The target was tRNA 5-methylaminomethyl-2-thiouridine synthase.

Target sequence: MPRYFFHIDNHKPFRDDDGEELPDDNAAWREALRTLRTLESNLDPGQHWRLSVRGPRGPLFDITVDTARLG

Starting nanobody, numbered sequentially along the chain: QVQLVESGGGLVQPGGSLRLSCAASGFTSSNRAMGWFRQDPGKEREFVAALLWNGVPIAYADSVKGRFTISRDNAKNTLYLQMNNPKPEDTAVYYCARAQRKLSLYDEEDVGYWGQGTQVTVSS

Computed backbone of the complex, before any changes:
């Protein structure tokens, strides 16, 4: 199976040195979405974080979240 | 071999505090999300809190926000749940959990390894 790496870049960078074997790119995207769901309850205004997924051929997916209070 | 061992459970009064510990051993990597779930008798386990292996909290259940704090001591490979101002409805068996995938830890299907559980009882 292809190996995918998941990195989070927010207040304290998280780098995935081990990776995870997943069937295909769609599985890696679904794992990224599950991570987003896990993070949802801890989001406050004024935050920035980025989830990066790397596959066998390099960078594959990127999710960025920016929150702000405007009033 | 691979183990999650909870400790620190017991009886606590409302408004008091209690700290649960989870010692992790036998894992070849420390780069998985870890967290706490809890279970009343006859019910499914419910999510309580989770953090990334680098110590950043990533989620709390609405029912515990502002009262419970999840943390980690990397040197001791130990996960903590600080329970401040516990309520009778927090009475449950508390389980340490480690994600089967790197970063996802929201419901039971995300869990790769469970501890044996530790009972917390909040007197009324």

All structures and binding outcomes here were predicted by computation, and none was measured.

## Design 1

The binder's serine 29 was changed to aspartate and leucine 103 to proline. Ser29 had hydrogen-bonded to the target's Asp18, and Leu103 had rested against target Ile8, Phe14 and Thr35. The design ranked worse than the starting baseline. No binding mode was reliably predicted, but charge repulsion and weaker hydrophobic packing were both plausible causes.

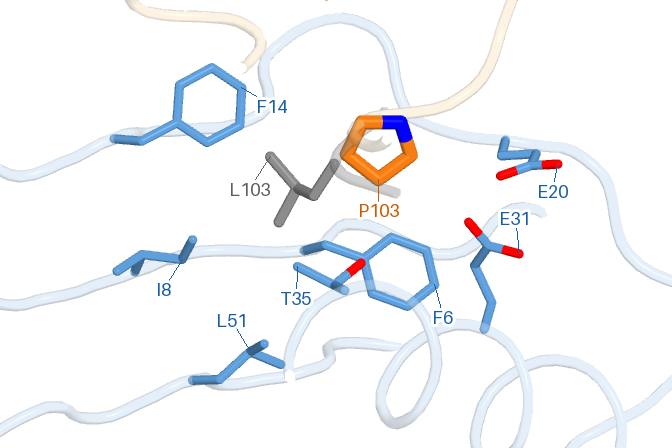
Leucine 103 to proline near target Ile8, Phe14 and Thr35, with the old side chain gray, the new one orange and target residues blue. Each close-up shows one of several predicted models, with close polar atoms joined by dashes; only those that persist from model to model count as bonds in the text.

## Design 2

Tryptophan 53 became serine, isoleucine 58 leucine, and arginine 101 tyrosine. Trp53 had touched target Phe14, and Ile58 target Thr38 and Leu39. Arg101 had formed salt bridges with target Glu20 and Glu31, close to the target's positive Arg34.

Predicted affinity rose, making this the baseline. Ser53 only grazed Phe14, Leu58 kept the same partners, and Tyr101 lay against Glu31 and Arg34. Binder Arg32 took over the bridge to Glu20. Relief of repulsion may have helped, though no change was isolated.

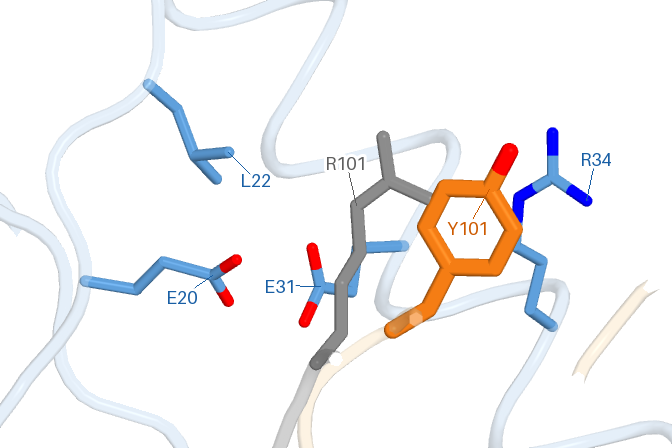
Arginine 101 to tyrosine near target Glu20, Glu31 and Arg34.

## Design 3

Tyrosine 101, against target Glu31 and Arg34, reverted to arginine, and lysine 102 became arginine. Lys102 had formed a salt bridge with target Asp16 and hydrogen bonds with target Gly19 and Glu31. The calculation disfavored the pair. Placement was uncertain, but renewed repulsion from Arg34 or a poor fit at 102 could have contributed.

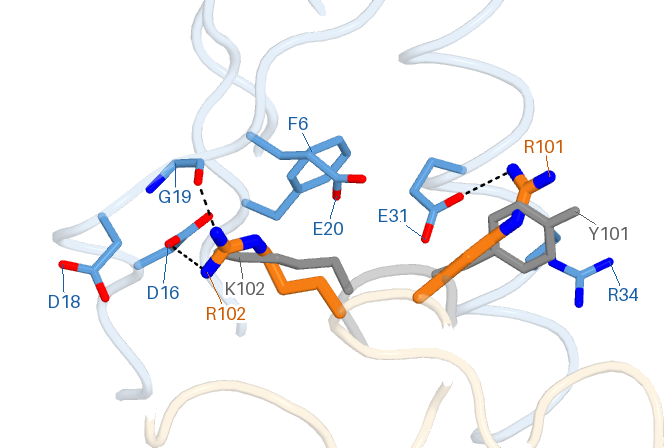
Tyrosine 101 and lysine 102 to arginine near target Asp16, Glu31 and Arg34.

## Design 4

Proline 57, which had no stable contact, became isoleucine. Serine 104, hydrogen-bonded to target Thr38 and the Arg34 backbone, became alanine. This design ranked better and became the baseline. Ala104 stayed against Arg34, Ile57 brushed target Trp49, and binder Val56 gained contact with Trp49. Alanine may have suited the helix surface, or removing proline may have freed CDR2.

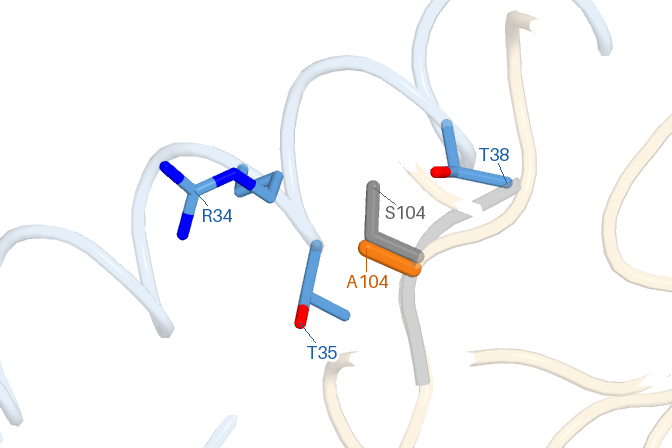
Serine 104 to alanine near target Arg34, Thr35 and Thr38.

## Design 5

Leucine 52 and tyrosine 106 both became serine. Leu52 had contacted target Ile8 and Phe14, and Tyr106 target Arg37, Thr38 and Ser41. Predicted affinity increased, and both changes joined the baseline.

Ser52 retained Phe14 and Ser106 retained Thr38. Binder Tyr101 gained a hydrogen bond to target Arg34, and the binder's Ile57 backbone replaced that of Asn54 in bonding to target Lys12. Smaller side chains perhaps let the loops settle better, despite losing contacts.

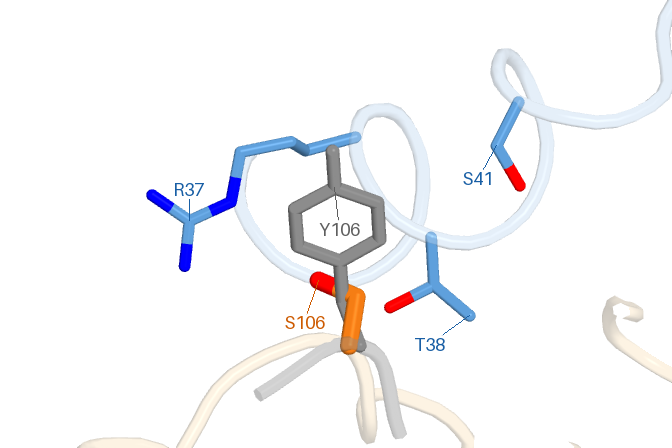
Tyrosine 106 to serine near target Arg37, Thr38 and Ser41.

## Design 6

Asparagine 54 became glutamate, isoleucine 57 phenylalanine, and leucine 58 isoleucine. They had contacted target Phe14, Lys12 and Leu39, respectively. The design ranked far worse. Glu54 kept Phe14, but Phe57 lay against target Ile8, Thr35, Thr38 and Leu39, and the backbone bond to Lys12 disappeared. The ring may have displaced CDR2.

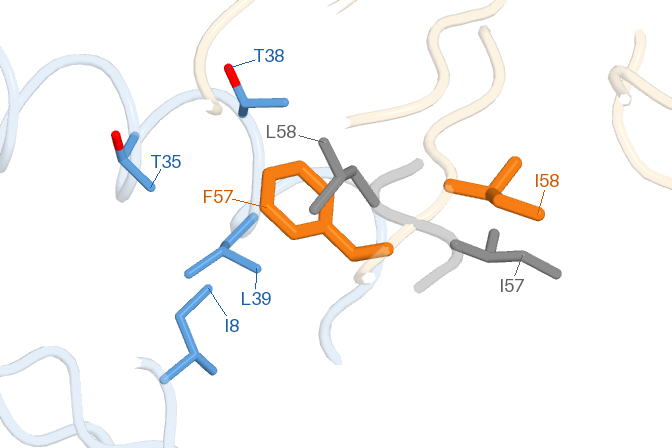
Isoleucine 57 to phenylalanine and leucine 58 to isoleucine near target Ile8, Thr38 and Leu39.

## Design 7

Tyrosine 101, hydrogen-bonded to target Arg34, became phenylalanine. Leucine 105, whose backbone bonded to target Thr38, became tyrosine. Predicted affinity fell sharply. Tyr105 kept its backbone bond and Phe101 still packed, but the hydrogen bond to Arg34 vanished, as did binder Arg32's bridge to target Glu20. Either the missing hydroxyl or the bulk at 105 could have been responsible.

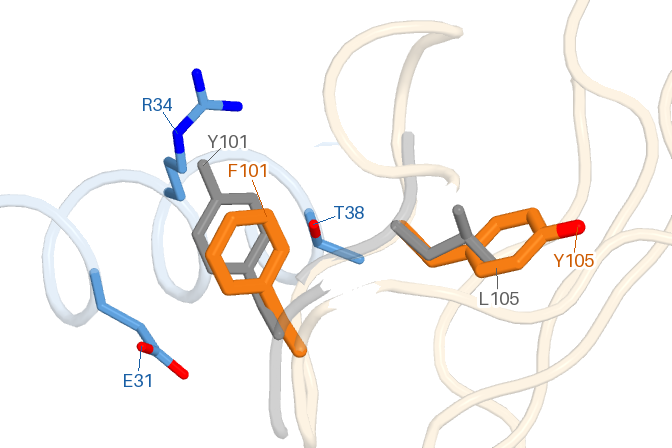
Tyrosine 101 to phenylalanine and leucine 105 to tyrosine near target Glu31, Arg34 and Thr38.

## Design 8

Serine 30, without a lasting contact, became asparagine, and arginine 32, paired with target Glu20, became tyrosine. The combination was computed to be unfavorable. Asn30 found no partner and Tyr32 scarcely reached Glu20, while binder Glu109 lost its bridge to target Arg34. The lost charge pairing was the likely cost.

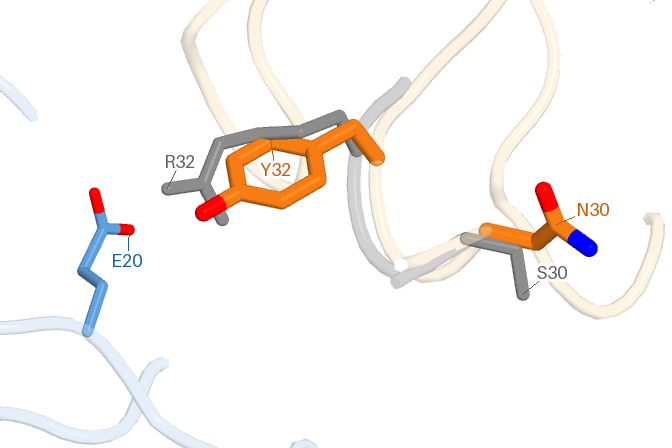
Arginine 32 to tyrosine and serine 30 to asparagine, with target Glu20.

## Design 9

Arginine 32 to tyrosine was combined with valine 56 to threonine. The old residues had paired with target Glu20 and leaned on target Lys12, respectively. The calculation strongly disfavored this design. It gave no dependable structure, although tyrosine could not have preserved the salt bridge.

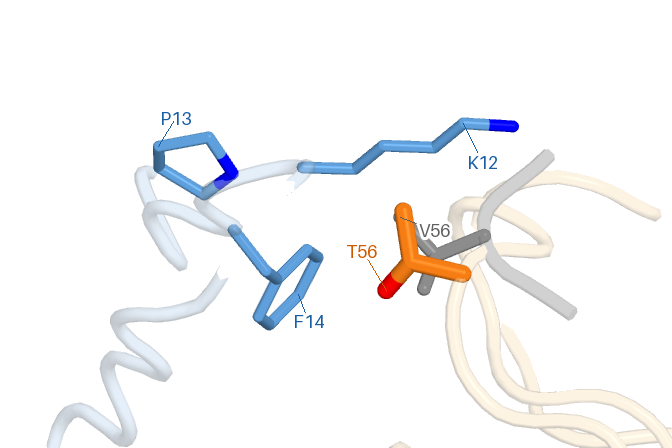
Valine 56 to threonine near target Lys12, Pro13 and Phe14.

## Design 10

Leucine 58 and leucine 103 became phenylalanine, and leucine 105 became tyrosine. Leu58 had touched target Leu39, Leu103 target Ile8, Phe14 and Thr35, and Leu105's backbone target Thr38. Predicted affinity decreased greatly. The binder could not be placed reliably, so crowding by the rings remained a guess.

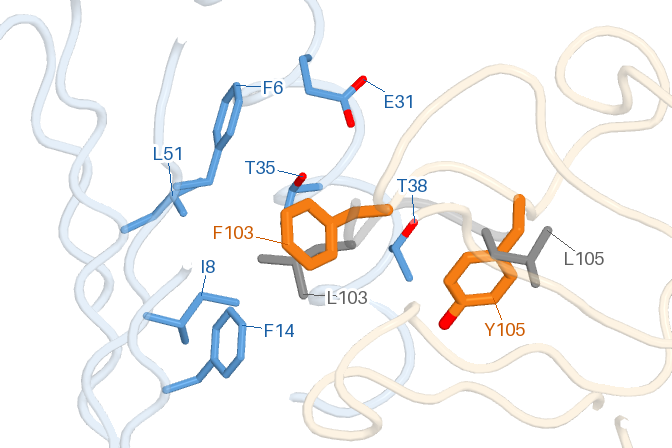
Leucine 103 to phenylalanine and leucine 105 to tyrosine near target Ile8, Phe14 and Thr38.

## Design 11

Serine 53 became isoleucine, tyrosine 101 alanine, and aspartate 107 tyrosine. Ser53 had grazed target Phe14, Tyr101 had engaged target Glu31 and Arg34, and Asp107 had paired with target Arg37. The result ranked much worse. Ile53 had no stable partner, Ala101 reached only Glu31, and Tyr107 touched Arg37 without a salt bridge. Weaker interactions with both arginines probably mattered, and CDR2 also lost Lys12 on the target.

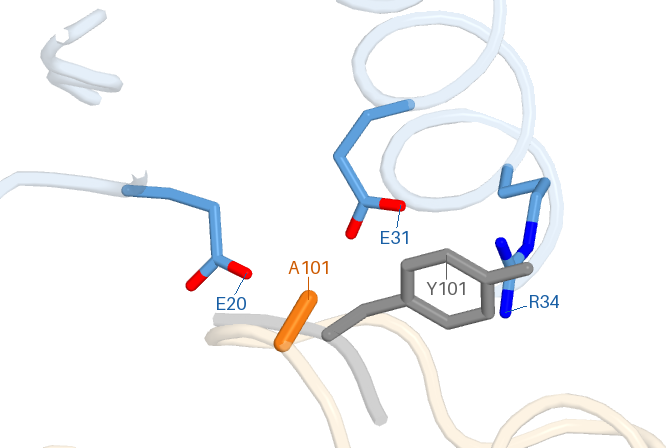
Tyrosine 101 to alanine near target Glu20, Glu31 and Arg34.

## Design 12

Valine 56, beside target Lys12, became threonine, and glutamate 108, with no regular partner, became proline. Predicted affinity was essentially unchanged, and the baseline stayed. Thr56 kept Lys12 and hydrogen-bonded to the target's Pro13 backbone, while Pro108 remained unengaged. Binder Glu109 lost its bridge to target Arg34, possibly offsetting any gain.

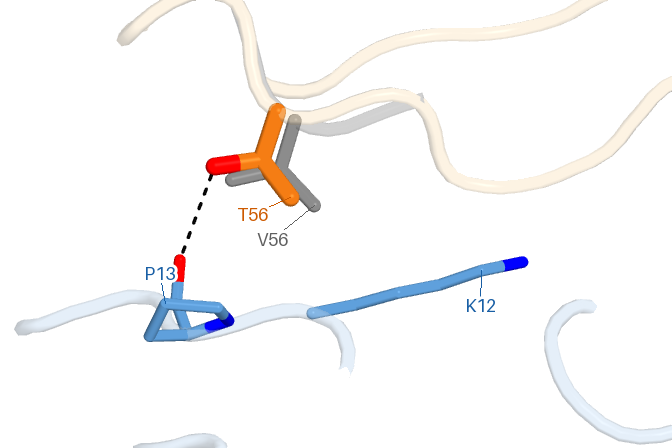
Valine 56 to threonine near target Lys12 and Pro13.

## Design 13

Serine 30 to asparagine accompanied valine 56 to threonine. Ser30 had lacked a partner, and Val56 had touched target Lys12. The design ranked level with the baseline, which was retained. Thr56 again bonded to target Pro13, and Asn30 stayed unengaged. Their apparent neutrality implicated arginine 32 to tyrosine in designs 8 and 9.

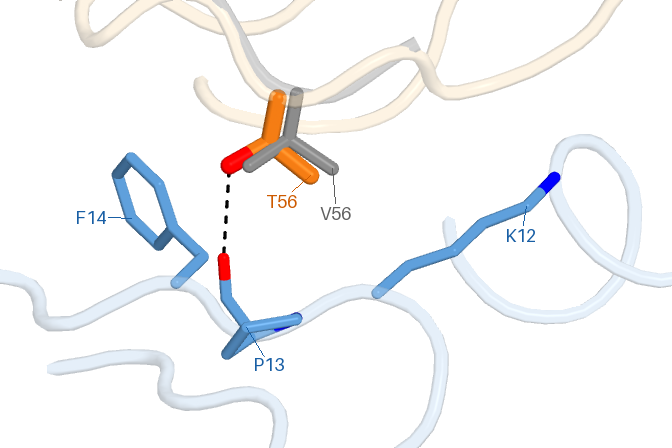
Valine 56 to threonine beside target Lys12, Pro13 and Phe14.

## Design 14

Valine 56, against target Lys12, became tyrosine, and serine 106, against target Thr38, became methionine. Predicted affinity fell. Met106 kept Thr38, and Tyr56 spread across target Ile8, Lys12, Pro13 and Phe14. However, binder Leu58 lost target Leu39 and binder Lys102 lost Phe14, suggesting that the added bulk disturbed other contacts.

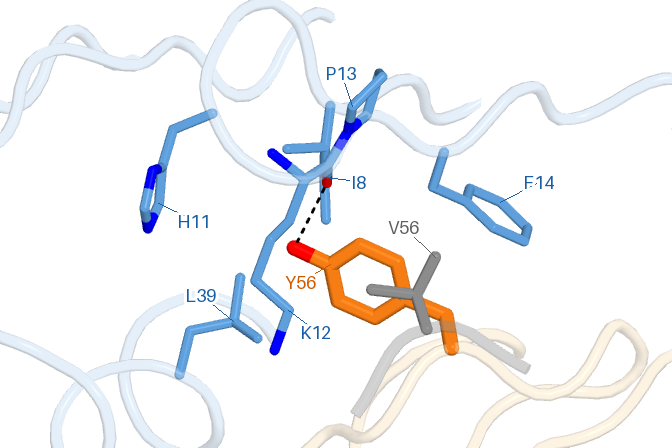
Valine 56 to tyrosine near target Ile8, Lys12, Pro13 and Phe14.

## Design 15

Valine 56 became leucine and tyrosine 101 histidine. Val56 had touched target Lys12, and Tyr101 target Glu31 and Arg34. The pair was computed to be highly unfavorable. Leu56 added target Ile8, while His101 left Arg34 and bonded to target Glu20. The loss of binder Arg32's bridge to Glu20 and of binder Ile57's bond to Lys12 probably outweighed these gains.

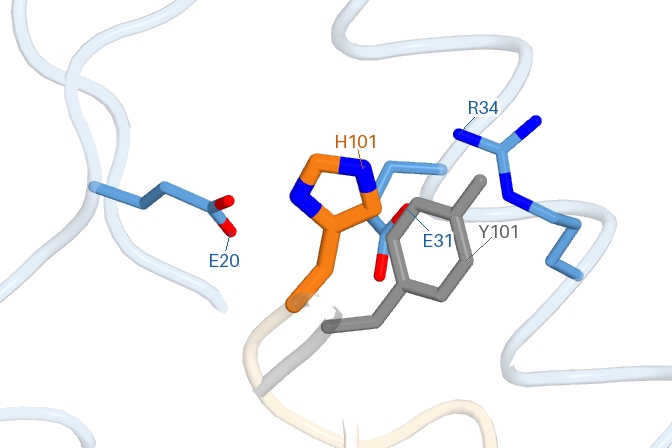
Tyrosine 101 to histidine near target Glu20, Glu31 and Arg34.

## Design 16

Arginine 32 and serine 106 became tyrosine, and leucine 58 became isoleucine. Their target partners had been Glu20, Thr38 and Leu39, respectively. This design ranked far below the baseline. Its placement was unresolved, but it repeated the suspect change at 32 and undid parts of earlier gains.

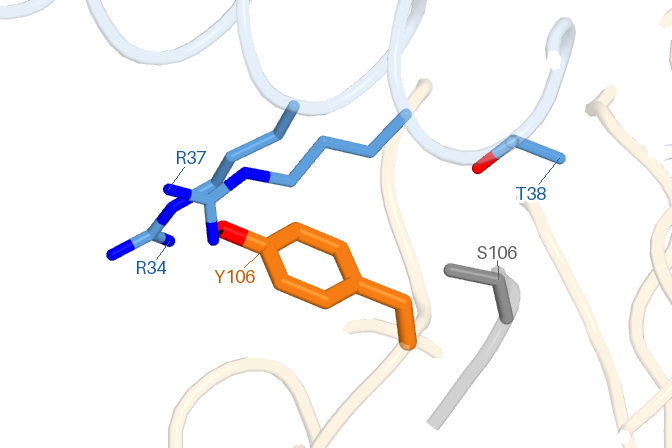
Serine 106 to tyrosine near target Arg34, Arg37 and Thr38.

## Design 17

Leucine 103, against target Ile8, Phe14 and Thr35, became phenylalanine. Glutamate 109, paired with target Arg34, became lysine. Predicted affinity decreased steeply. Phe103 additionally reached target Phe6, but Lys109 found no partner and CDR2 contacts shifted. Charge reversal near Arg34 and crowding at 103 were both possible causes.

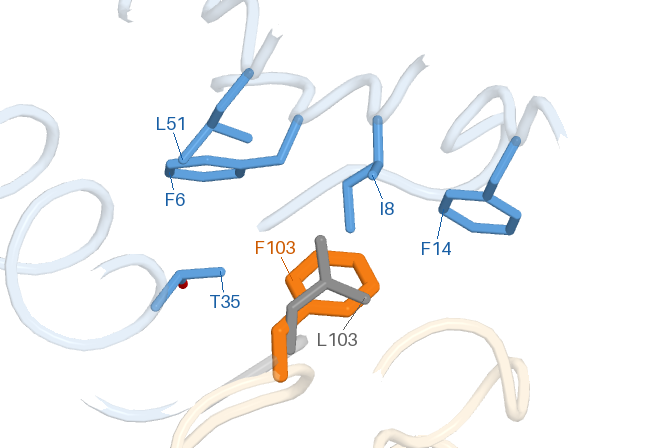
Leucine 103 to phenylalanine near target Phe6, Ile8, Phe14 and Thr35.

## Design 18

Tyrosine 101 and lysine 102 became arginine, and leucine 105 glycine. Tyr101 had engaged target Glu31 and Arg34, Lys102 target Phe14, Asp16, Gly19 and Glu31, and Leu105's backbone target Thr38. The calculation heavily disfavored the combination. No trustworthy complex emerged, as with the same arginines in design 3, and glycine may also have loosened CDR3.

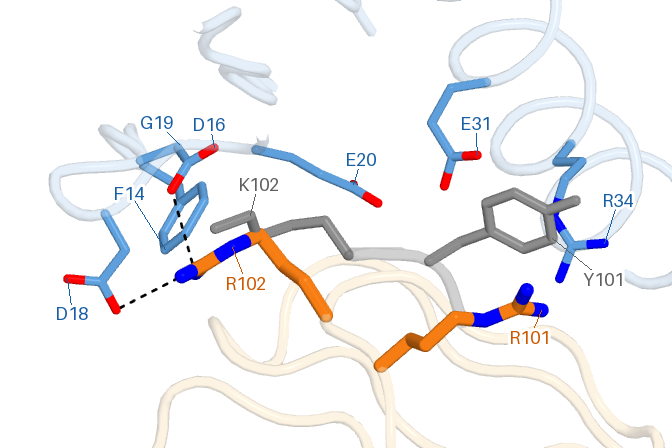
Tyrosine 101 and lysine 102 to arginine near target Asp16, Glu20, Glu31 and Arg34.

## Final design and what the target wants

Design 5 was best overall, ranking far better than the start with a confidently predicted interface. It carried Ser52, Ser53, Ile57, Leu58, Tyr101, Ala104 and Ser106.

Final sequence: QVQLVESGGGLVQPGGSLRLSCAASGFTSSNRAMGWFRQDPGKEREFVAALSSNGVILAYADSVKGRFTISRDNAKNTLYLQMNNPKPEDTAVYYCARAQYKLALSDEEDVGYWGQGTQVTVSS

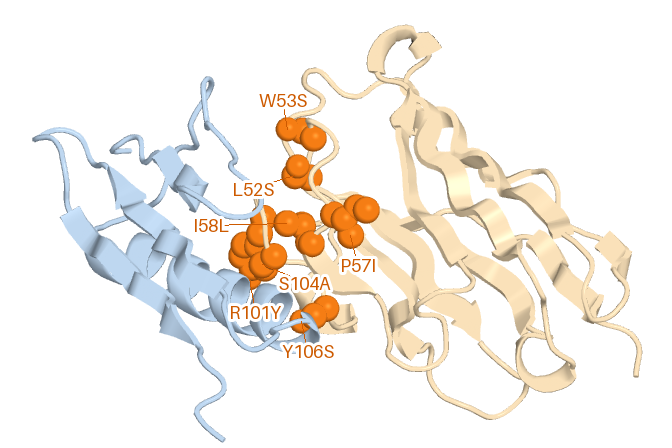
The final complex, with the target pale blue, the binder pale orange and side chains differing from the start as orange spheres.

The predictions favored complementary charges: binder Arg32 and Lys102 facing target Glu20 and Asp16, and binder Asp107, Glu109 and Asp110 facing target Arg37 and Arg34. At binder position 101, between target Glu31 and Arg34, they favored tyrosine, a neutral ring able to hydrogen-bond. Every design replacing it ranked worse.

Moderate hydrophobic side chains suited the nonpolar surface, with binder Leu103 against target Ile8, Phe14 and Thr35, and binder Leu58 against target Leu39. The favored designs had small residues at binder positions 52, 53, 104 and 106, and the best had backbone bonds from binder Ile57 and Leu105 to target Lys12 and Thr38. Valine or threonine served at 56.

The predictions argued against removing Arg32, adding positive charge near target Arg34, or putting aromatic bulk at binder positions 56 to 58, 103 and 105. Because changes always came in groups, these preferences remained inferences.